# Fitting a minibinder to a Planctomycetales transport-associated protein

The target is a transport-associated protein from Planctomycetales, or possibly one domain of it.

Target sequence: MEALAPACALVDHVHGLLSQSPHIAPRDLQVIADEGAVRLHGTVGSFFQKQMAQELLRRVDGVERIENLLQVNW

The starting design is a 91-residue minibinder: SNNAFEEAFAANPNINLDAMLKDVETFVKTARKEKLSKDTIARIGRTLLIVLGIDPDEFDFGDDDDEEEIEALLVSIYERAAEVVAERKAQ

Co-folded model of the target and the binder:
């Protein structure tokens, strides 16, 4: 049915993309992939950073839905 | 008068108004520098406005990539955010 190995590669790619972005400084970042949905947990310093993380993921092949659960902590 | 967006803002007493205005400033500068698409600007802009308790329907986000319209939109978002922050700090 669906291949789970691409989900592991997707998680690693998304985690690297967000962790290395100059626009986002996440702490305790966790990325969970489930059937084309990507869920983000962790802490960012602003709402712009939270939304920018979501916009960066829209470019990634295999990301069909994004559940953005990042918490904003100034 | 109050609306659903203002009620949502009032329910979040930990919003740092100075940080939110700086956030909108960073958004506008990033949109200009990175030449973000109108769709990306709309998605981020709507979220920032909602967090500030501003109804995003006050703005015409449209689908047009006209640079002058995009610039006018970015300016209007910042000006509205600054106005709301100033009003909230005066309360």
């Amino acid at each position: 049915m669906e291949a789970l190995a691409p989900a592991c590669a997707l998680v690693d790619h998304v985690h690297g993309l967000l962790s290395q972005s100059p626009h986002i400084a996440p702490r305790d970042l966790q990325v969970i992939a489930d059937e084309g949905a990507v869920r983000l947990h962790g802490t960012v310093g602003s709402f712009f950073q939270k939304q920018m993380a979501q916009e960066l993921l829209r470019r990634v092949d295999g990301v069909e839905r994004i559940e953005n659960l990042l918490q904003v902590n100034w | 008068s109050n609306n659903a967006f203002e009620e949502a803002f009032a329910a979040n007493p930990n919003i740092n108004l100075d940080a939110m205005l700086k956030d909108v400033e960073t958004f506008v500068k990033t949109a200009r520098k990175e030449k973000l698409s109108k769709d990306t600007i709309a998605r981020i802009g709507r979220t920032l406005l909602i967090v500030l308790g501003i109804d995003p329907d006050e703005f015409d986000f449209g689908d047009d990539d006209d640079e002058e319209e995009i610039e006018a939109l970015l300016v209007s978002i910042y000006e509205r955010a600054a106005e709301v922050v100033a009003e909230r700090k005066a309360q």

Binder helices 2 and 3 lie against a target helix carrying F47, F48, Q51, E55 and R58. Helix 2 also reaches the target's loop residues H23, S46 and W74.

All structures and outcomes here come from a structural model, so they are plausible but untested predictions. Each variant mutates the binder and is compared with the parent sequence, the best design so far.

## Around target F48 and E55

What does D23N+I44K do? Binder D23 hydrogen-bonds to target S46 and the backbone of F47 and F48, while binder I44 packs against target F48, Q51 and E55.

Prediction: The calculation strongly disfavors it and finds no reliable pose. Removing the aspartate's charge or putting lysine in a packed site could each be responsible.

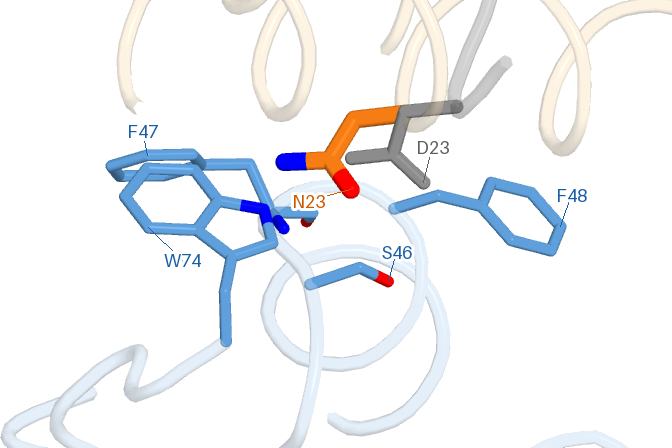
D23N laid onto the parent's pose near target S46, F47, F48 and W74, with the old side chain gray, the new one orange and target residues blue. Only one of the repeated predictions is pictured each time, with dashes for its possible hydrogen bonds; the text follows the consensus of the predictions, so the two can differ.

How about T30Q+R43N? Binder T30 touches target F48. Binder R43 forms a salt bridge with target E55 but sits near the like-charged R58.

Prediction: This variant is less likely to bind, by the model, and its placement is uncertain. Neither mutation can be singled out.

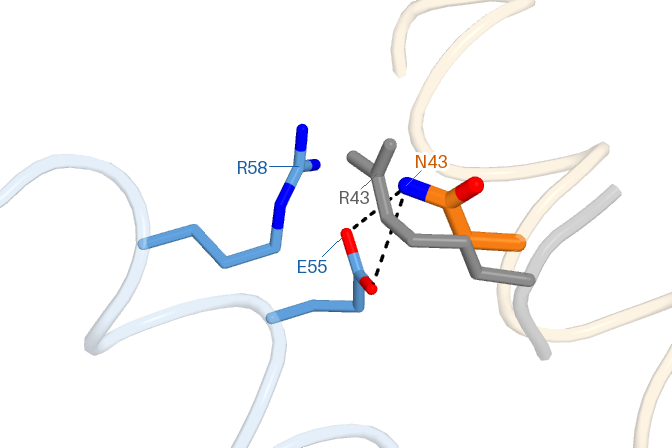
R43N beside target E55 and R58.

What happens with D23N alone, at the aspartate bonded to target S46, F47 and F48?

Prediction: It is strongly disfavored, with no dependable pose. Target F47 and F48 begin a helix, where exposed backbone NH groups welcome a negative charge. Asparagine has nearly the same shape but is neutral, so the carboxylate probably matters.

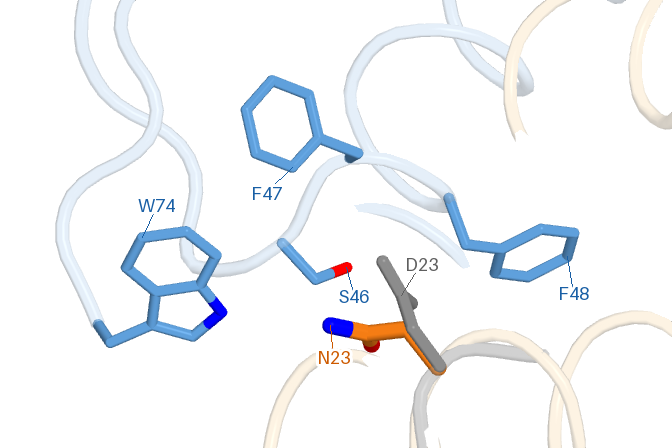
D23N laid onto the parent's pose near target S46, F47, F48 and W74.

And D23M+F27W? This changes the same aspartate along with binder F27, which rests on target F48.

Prediction: The model finds binding far less likely and cannot settle on a pose. Methionine cannot reproduce the carboxylate's hydrogen bonds, which may obscure any effect of the tryptophan.

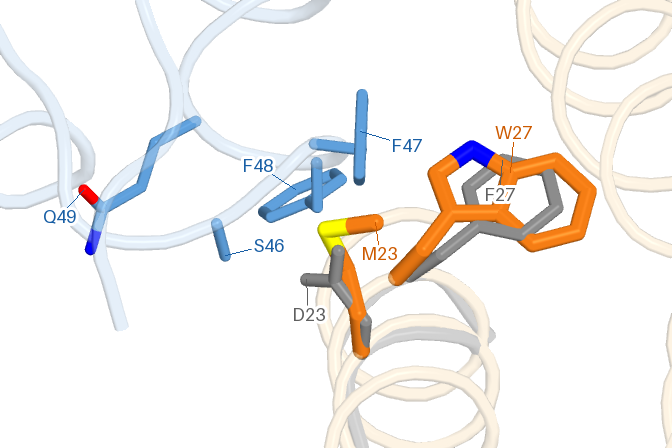
D23M+F27W laid onto the parent's pose near target S46, F47, F48 and Q49.

What of D23V+V51L, which replaces that hydrogen-bonding aspartate and the binder valine touching target F47?

Prediction: The calculation strongly disfavors the pair, again without a trustworthy pose. Valine offers the target backbone no acceptor, a likely cause whatever the leucine does.

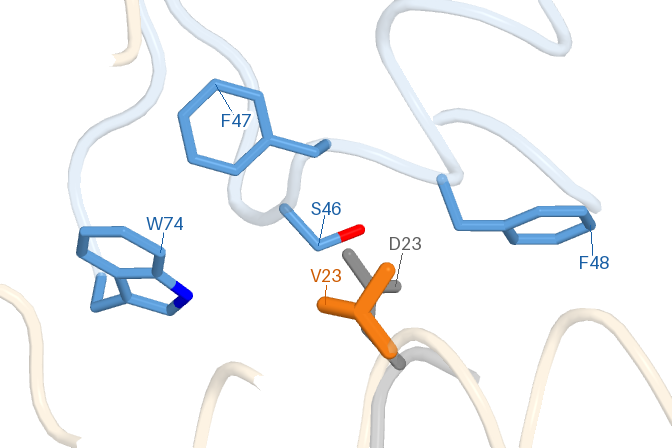
D23V laid onto the parent's pose near target S46, F47, F48 and W74.

## Along binder helices 2 and 3

What does G45A do? Binder G45 lies in helix 3 and has no consistent contact with the target.

Prediction: It is favored by the calculation and becomes the parent sequence. Alanine makes no steady contact either, though binder T30 now touches target H23. Alanine suits a helix better than glycine, so it may steady the one carrying binder I44 and T47.

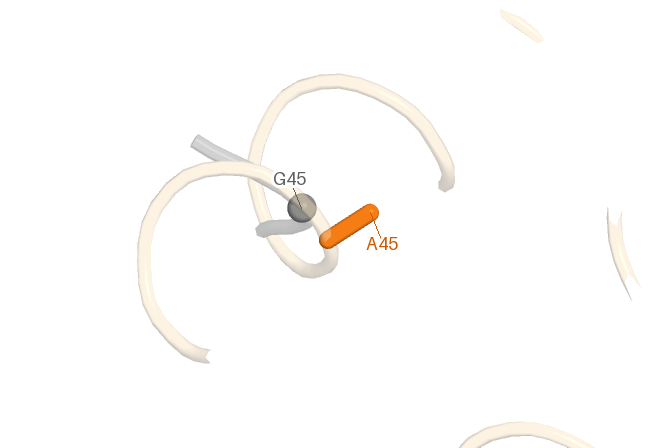
G45A, with no target residue close enough to be drawn.

How does E34F fare? In the new parent, binder E34 packs against target H23 and hydrogen-bonds to it.

Prediction: By the model, it is much less likely to bind. Phenylalanine still touches the histidine but loses the hydrogen bond. A bulky, uncharged ring may suit this edge poorly.

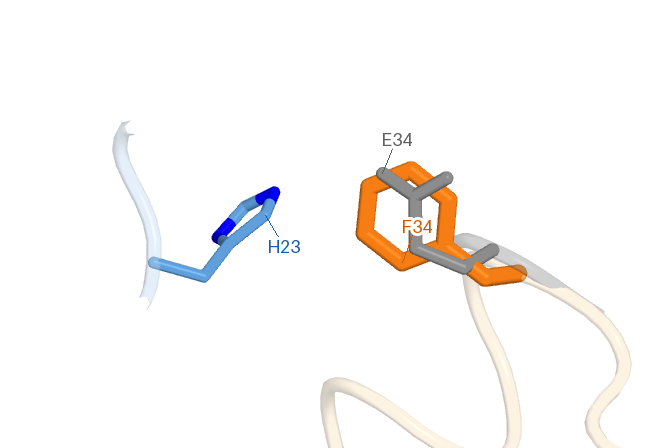
E34F beside target H23.

What about A19S+D23E? Binder A19 touches target W74, and binder D23 bonds to target S46 and the neighboring backbone.

Prediction: The variant is disfavored. Glutamate keeps the backbone bonds but trades the bond to target S46 for one to W74. Serine loses hold of that tryptophan, which binder I15 now touches. The retained charge may explain why a pose survives, but either mutation could account for the decline.

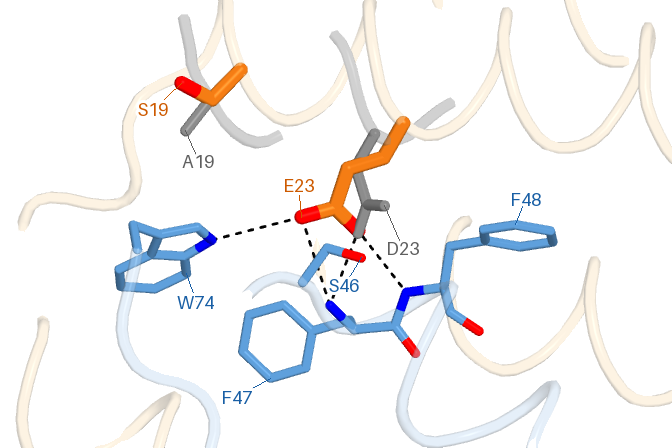
A19S+D23E near target S46, F47, F48 and W74.

What comes of T40I+I44L? Both binder residues touch target E55, and I44 also meets target F48 and Q51.

Prediction: Binding is far less likely in the model, which yields no convincing pose. A greasy side chain beside the target glutamate, or leucine's different branching, could upset the fit.

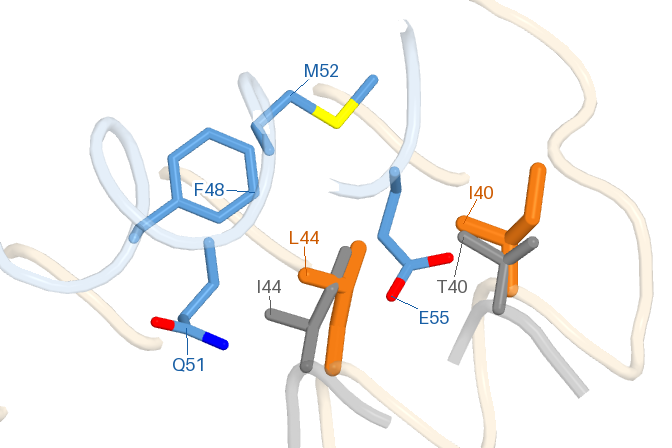
T40I+I44L near target F48, Q51, M52 and E55.

And T26I, at a binder threonine that leans on target F48?

Prediction: The calculation disfavors it. Isoleucine touches the same ring, so the contacts leave the drop unexplained.

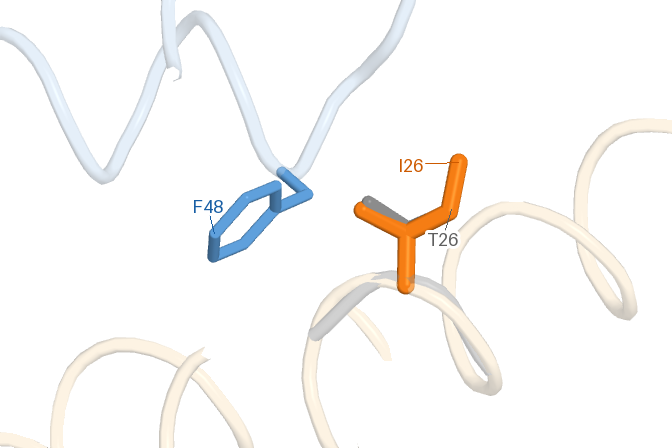
T26I beside target F48.

## Across target H23, Q51 and E55

What does T30I+T47P do? Binder T30 touches target H23 and F48, while binder T47 hydrogen-bonds to target Q51.

Prediction: It is strongly disfavored. Isoleucine keeps the same partners, and proline packs against target F47 and Q51 without the hydrogen bond. Packing also drops away between binder D23, E34 and R43 and target S46, H23 and E55, respectively. Proline distorting helix 3 is a plausible cause, though it is not tested alone.

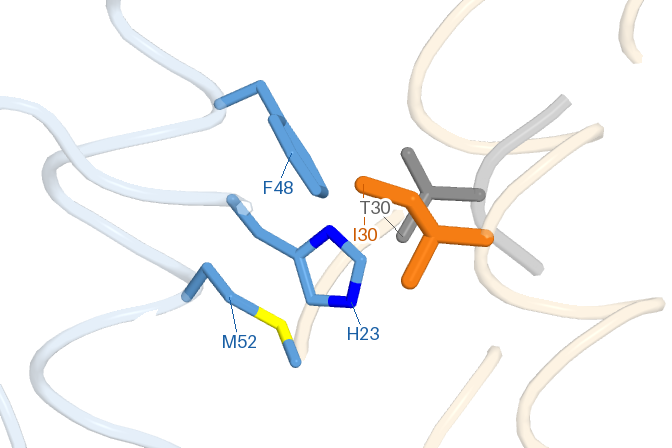
T30I near target H23, F48 and M52.

How about F27L+E34I? Binder F27 lies against target F48, and binder E34 bonds to target H23.

Prediction: The model makes this variant much less likely to bind. Leucine still meets target F48, but isoleucine only grazes target H23 and M52. Binder I44 gains contact with target M52, while binder D23 loses its backbone bond to target F48, and binder M20 and L48 lose some packing. Either mutation might shift how the binder sits.

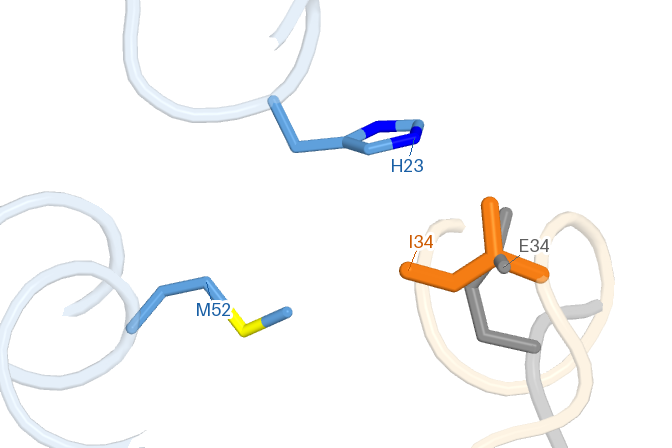
E34I near target H23 and M52.

What happens with M20A+R43A? Binder M20 packs against target F47 and W74, and binder R43 pairs with target E55 near R58.

Prediction: The calculation is essentially indifferent, and the parent stays. Binder A20 only brushes target W74, A43 still touches target E55, and I44 reaches target M52. The salt bridge seems dispensable here, perhaps because repulsion from target R58 disappears with it.

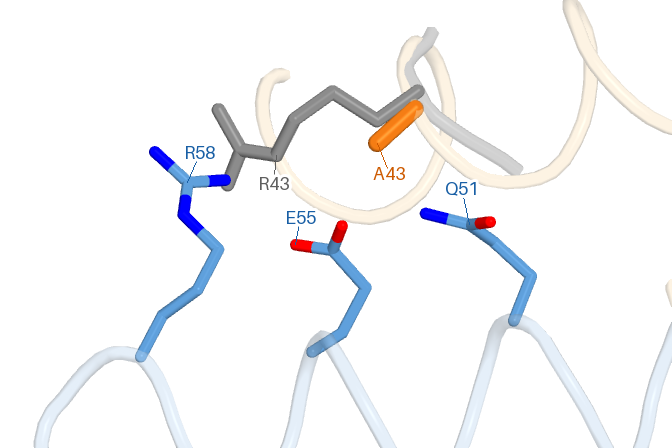
R43A near target Q51, E55 and R58.

And F27I+R43H, which changes binder residues facing target F48 and the E55/R58 pair, respectively?

Prediction: It is heavily disfavored, with no credible pose. Since the alanine variant manages without the salt bridge, losing the binder's aromatic ring or fitting histidine poorly seems the likelier cause.

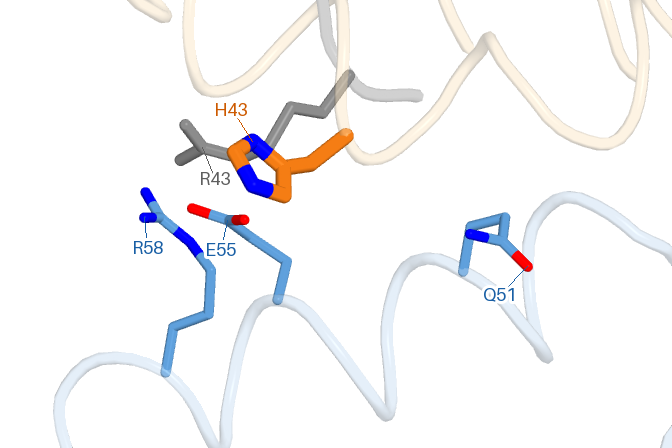
R43H near target Q51, E55 and R58.

What does E34K do to the binder position that bonds to target H23?

Prediction: Binding becomes far less likely, by the model. Lysine touches the histidine without a hydrogen bond. As with phenylalanine, the negative charge is gone, which may be part of the cost.

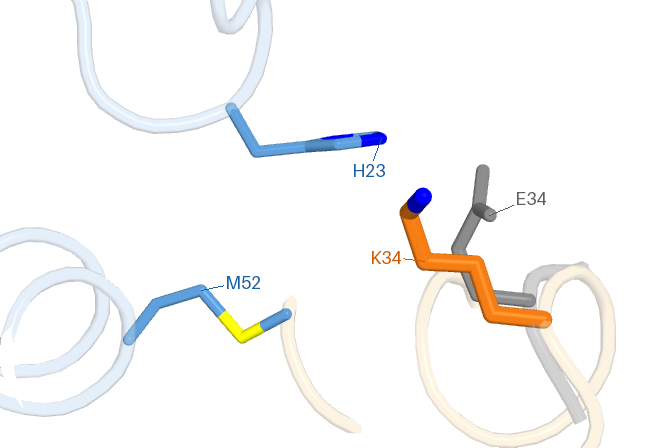
E34K near target H23 and M52.

## The rim near target F47, W74 and H23

How does F9Y+M20L fare? Binder F9, in helix 1, has no steady target contact, while binder M20 meets target F47 and W74.

Prediction: The calculation favors it, and both mutations enter the parent sequence. Tyrosine lightly touches target F47, leucine keeps methionine's partners, and binder D23 now packs against target W74. The less flexible leucine may sit more firmly against these rings, but credit belongs to the pair.

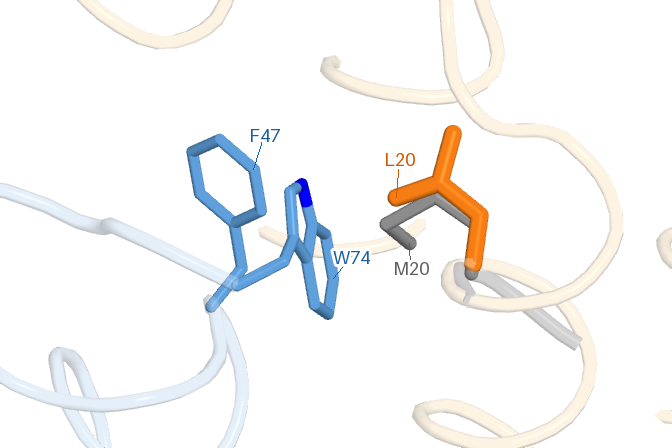
M20L beside target F47 and W74.

What about E34D+L36I? Binder E34 bonds to and packs against target H23, while the binder's loop residue L36 skims target M52.

Prediction: The model rates it much less likely to bind. Aspartate keeps the hydrogen bond but loses the packing, isoleucine still skims target M52, and binder D23 gains contact with target F47. Charge and a hydrogen bond do not suffice here. Glutamate's length may matter, or the loop mutation may do harm.

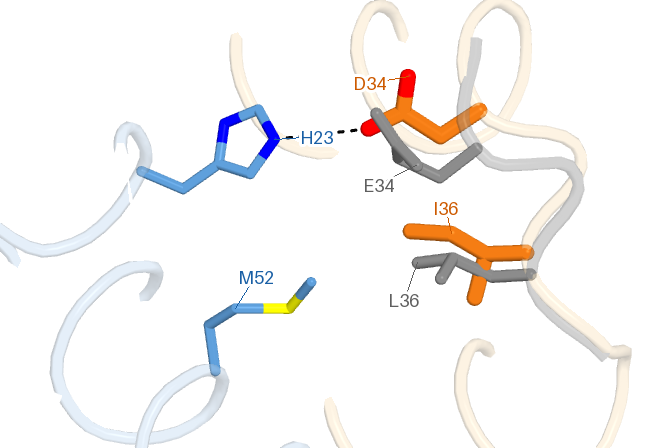
E34D+L36I near target H23 and M52.

What does F5Y+D64G do? Binder F5, in helix 1, now rests on target F47, and the binder's loop residue D64 has no consistent target contact.

Prediction: It is favored by the calculation and becomes the parent sequence. Tyrosine packs against target F47, K50, Q71 and V72 and hydrogen-bonds to the V72 backbone. Glycine makes no steady contact, and binder E34 loses its hydrogen bond to target H23. The tyrosine hydroxyl plausibly anchors helix 1, though a contribution from glycine cannot be excluded.

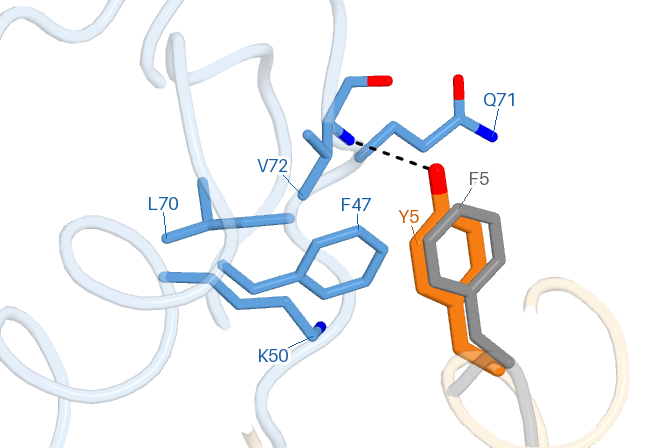
F5Y near target F47, K50, L70, Q71 and V72.

## What this target wants

The best design carries F5Y+F9Y+M20L+G45A+D64G. The model places it confidently and finds it far more likely to bind than the starting design.

Final sequence: SNNAYEEAYAANPNINLDALLKDVETFVKTARKEKLSKDTIARIARTLLIVLGIDPDEFDFGDGDDEEEIEALLVSIYERAAEVVAERKAQ

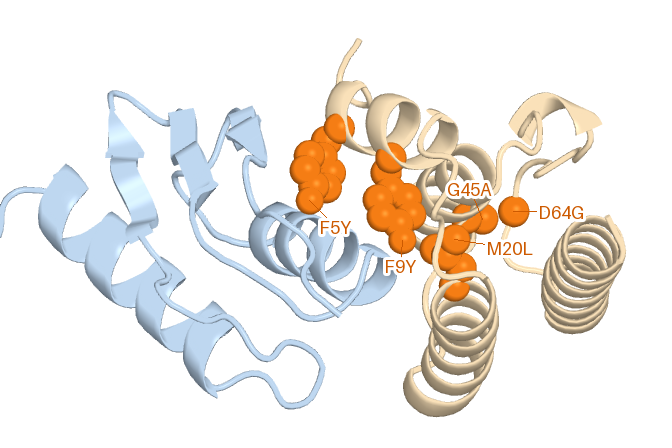
The whole final complex, with the target pale blue, the binder pale orange and side chains that differ from the start as orange spheres.

The predictions favor aspartate at binder position 23, bonded to target S46 and the backbone of F47 and F48. They also favor close packing around those two target rings: binder L20, L48 and V51 against F47, and binder T26, F27, T30 and I44 against F48. Binder T47 supplies a hydrogen bond to target Q51.

At the rim, the favored design has tyrosines at binder positions 5 and 9, which cover target F47 while bonding to the target's V72 backbone and W74, respectively. Binder position 34 prefers glutamate beside target H23, although their hydrogen bond is absent from the best design. Alanine is preferred over glycine at binder position 45, and the salt bridge from binder R43 appears optional.

The predictions argue against neutral residues at binder position 23, phenylalanine or lysine at 34, and isoleucine at 26. Replacing binder F27 or I44, or putting proline in helix 3, also looks risky, though that evidence comes only from paired mutations.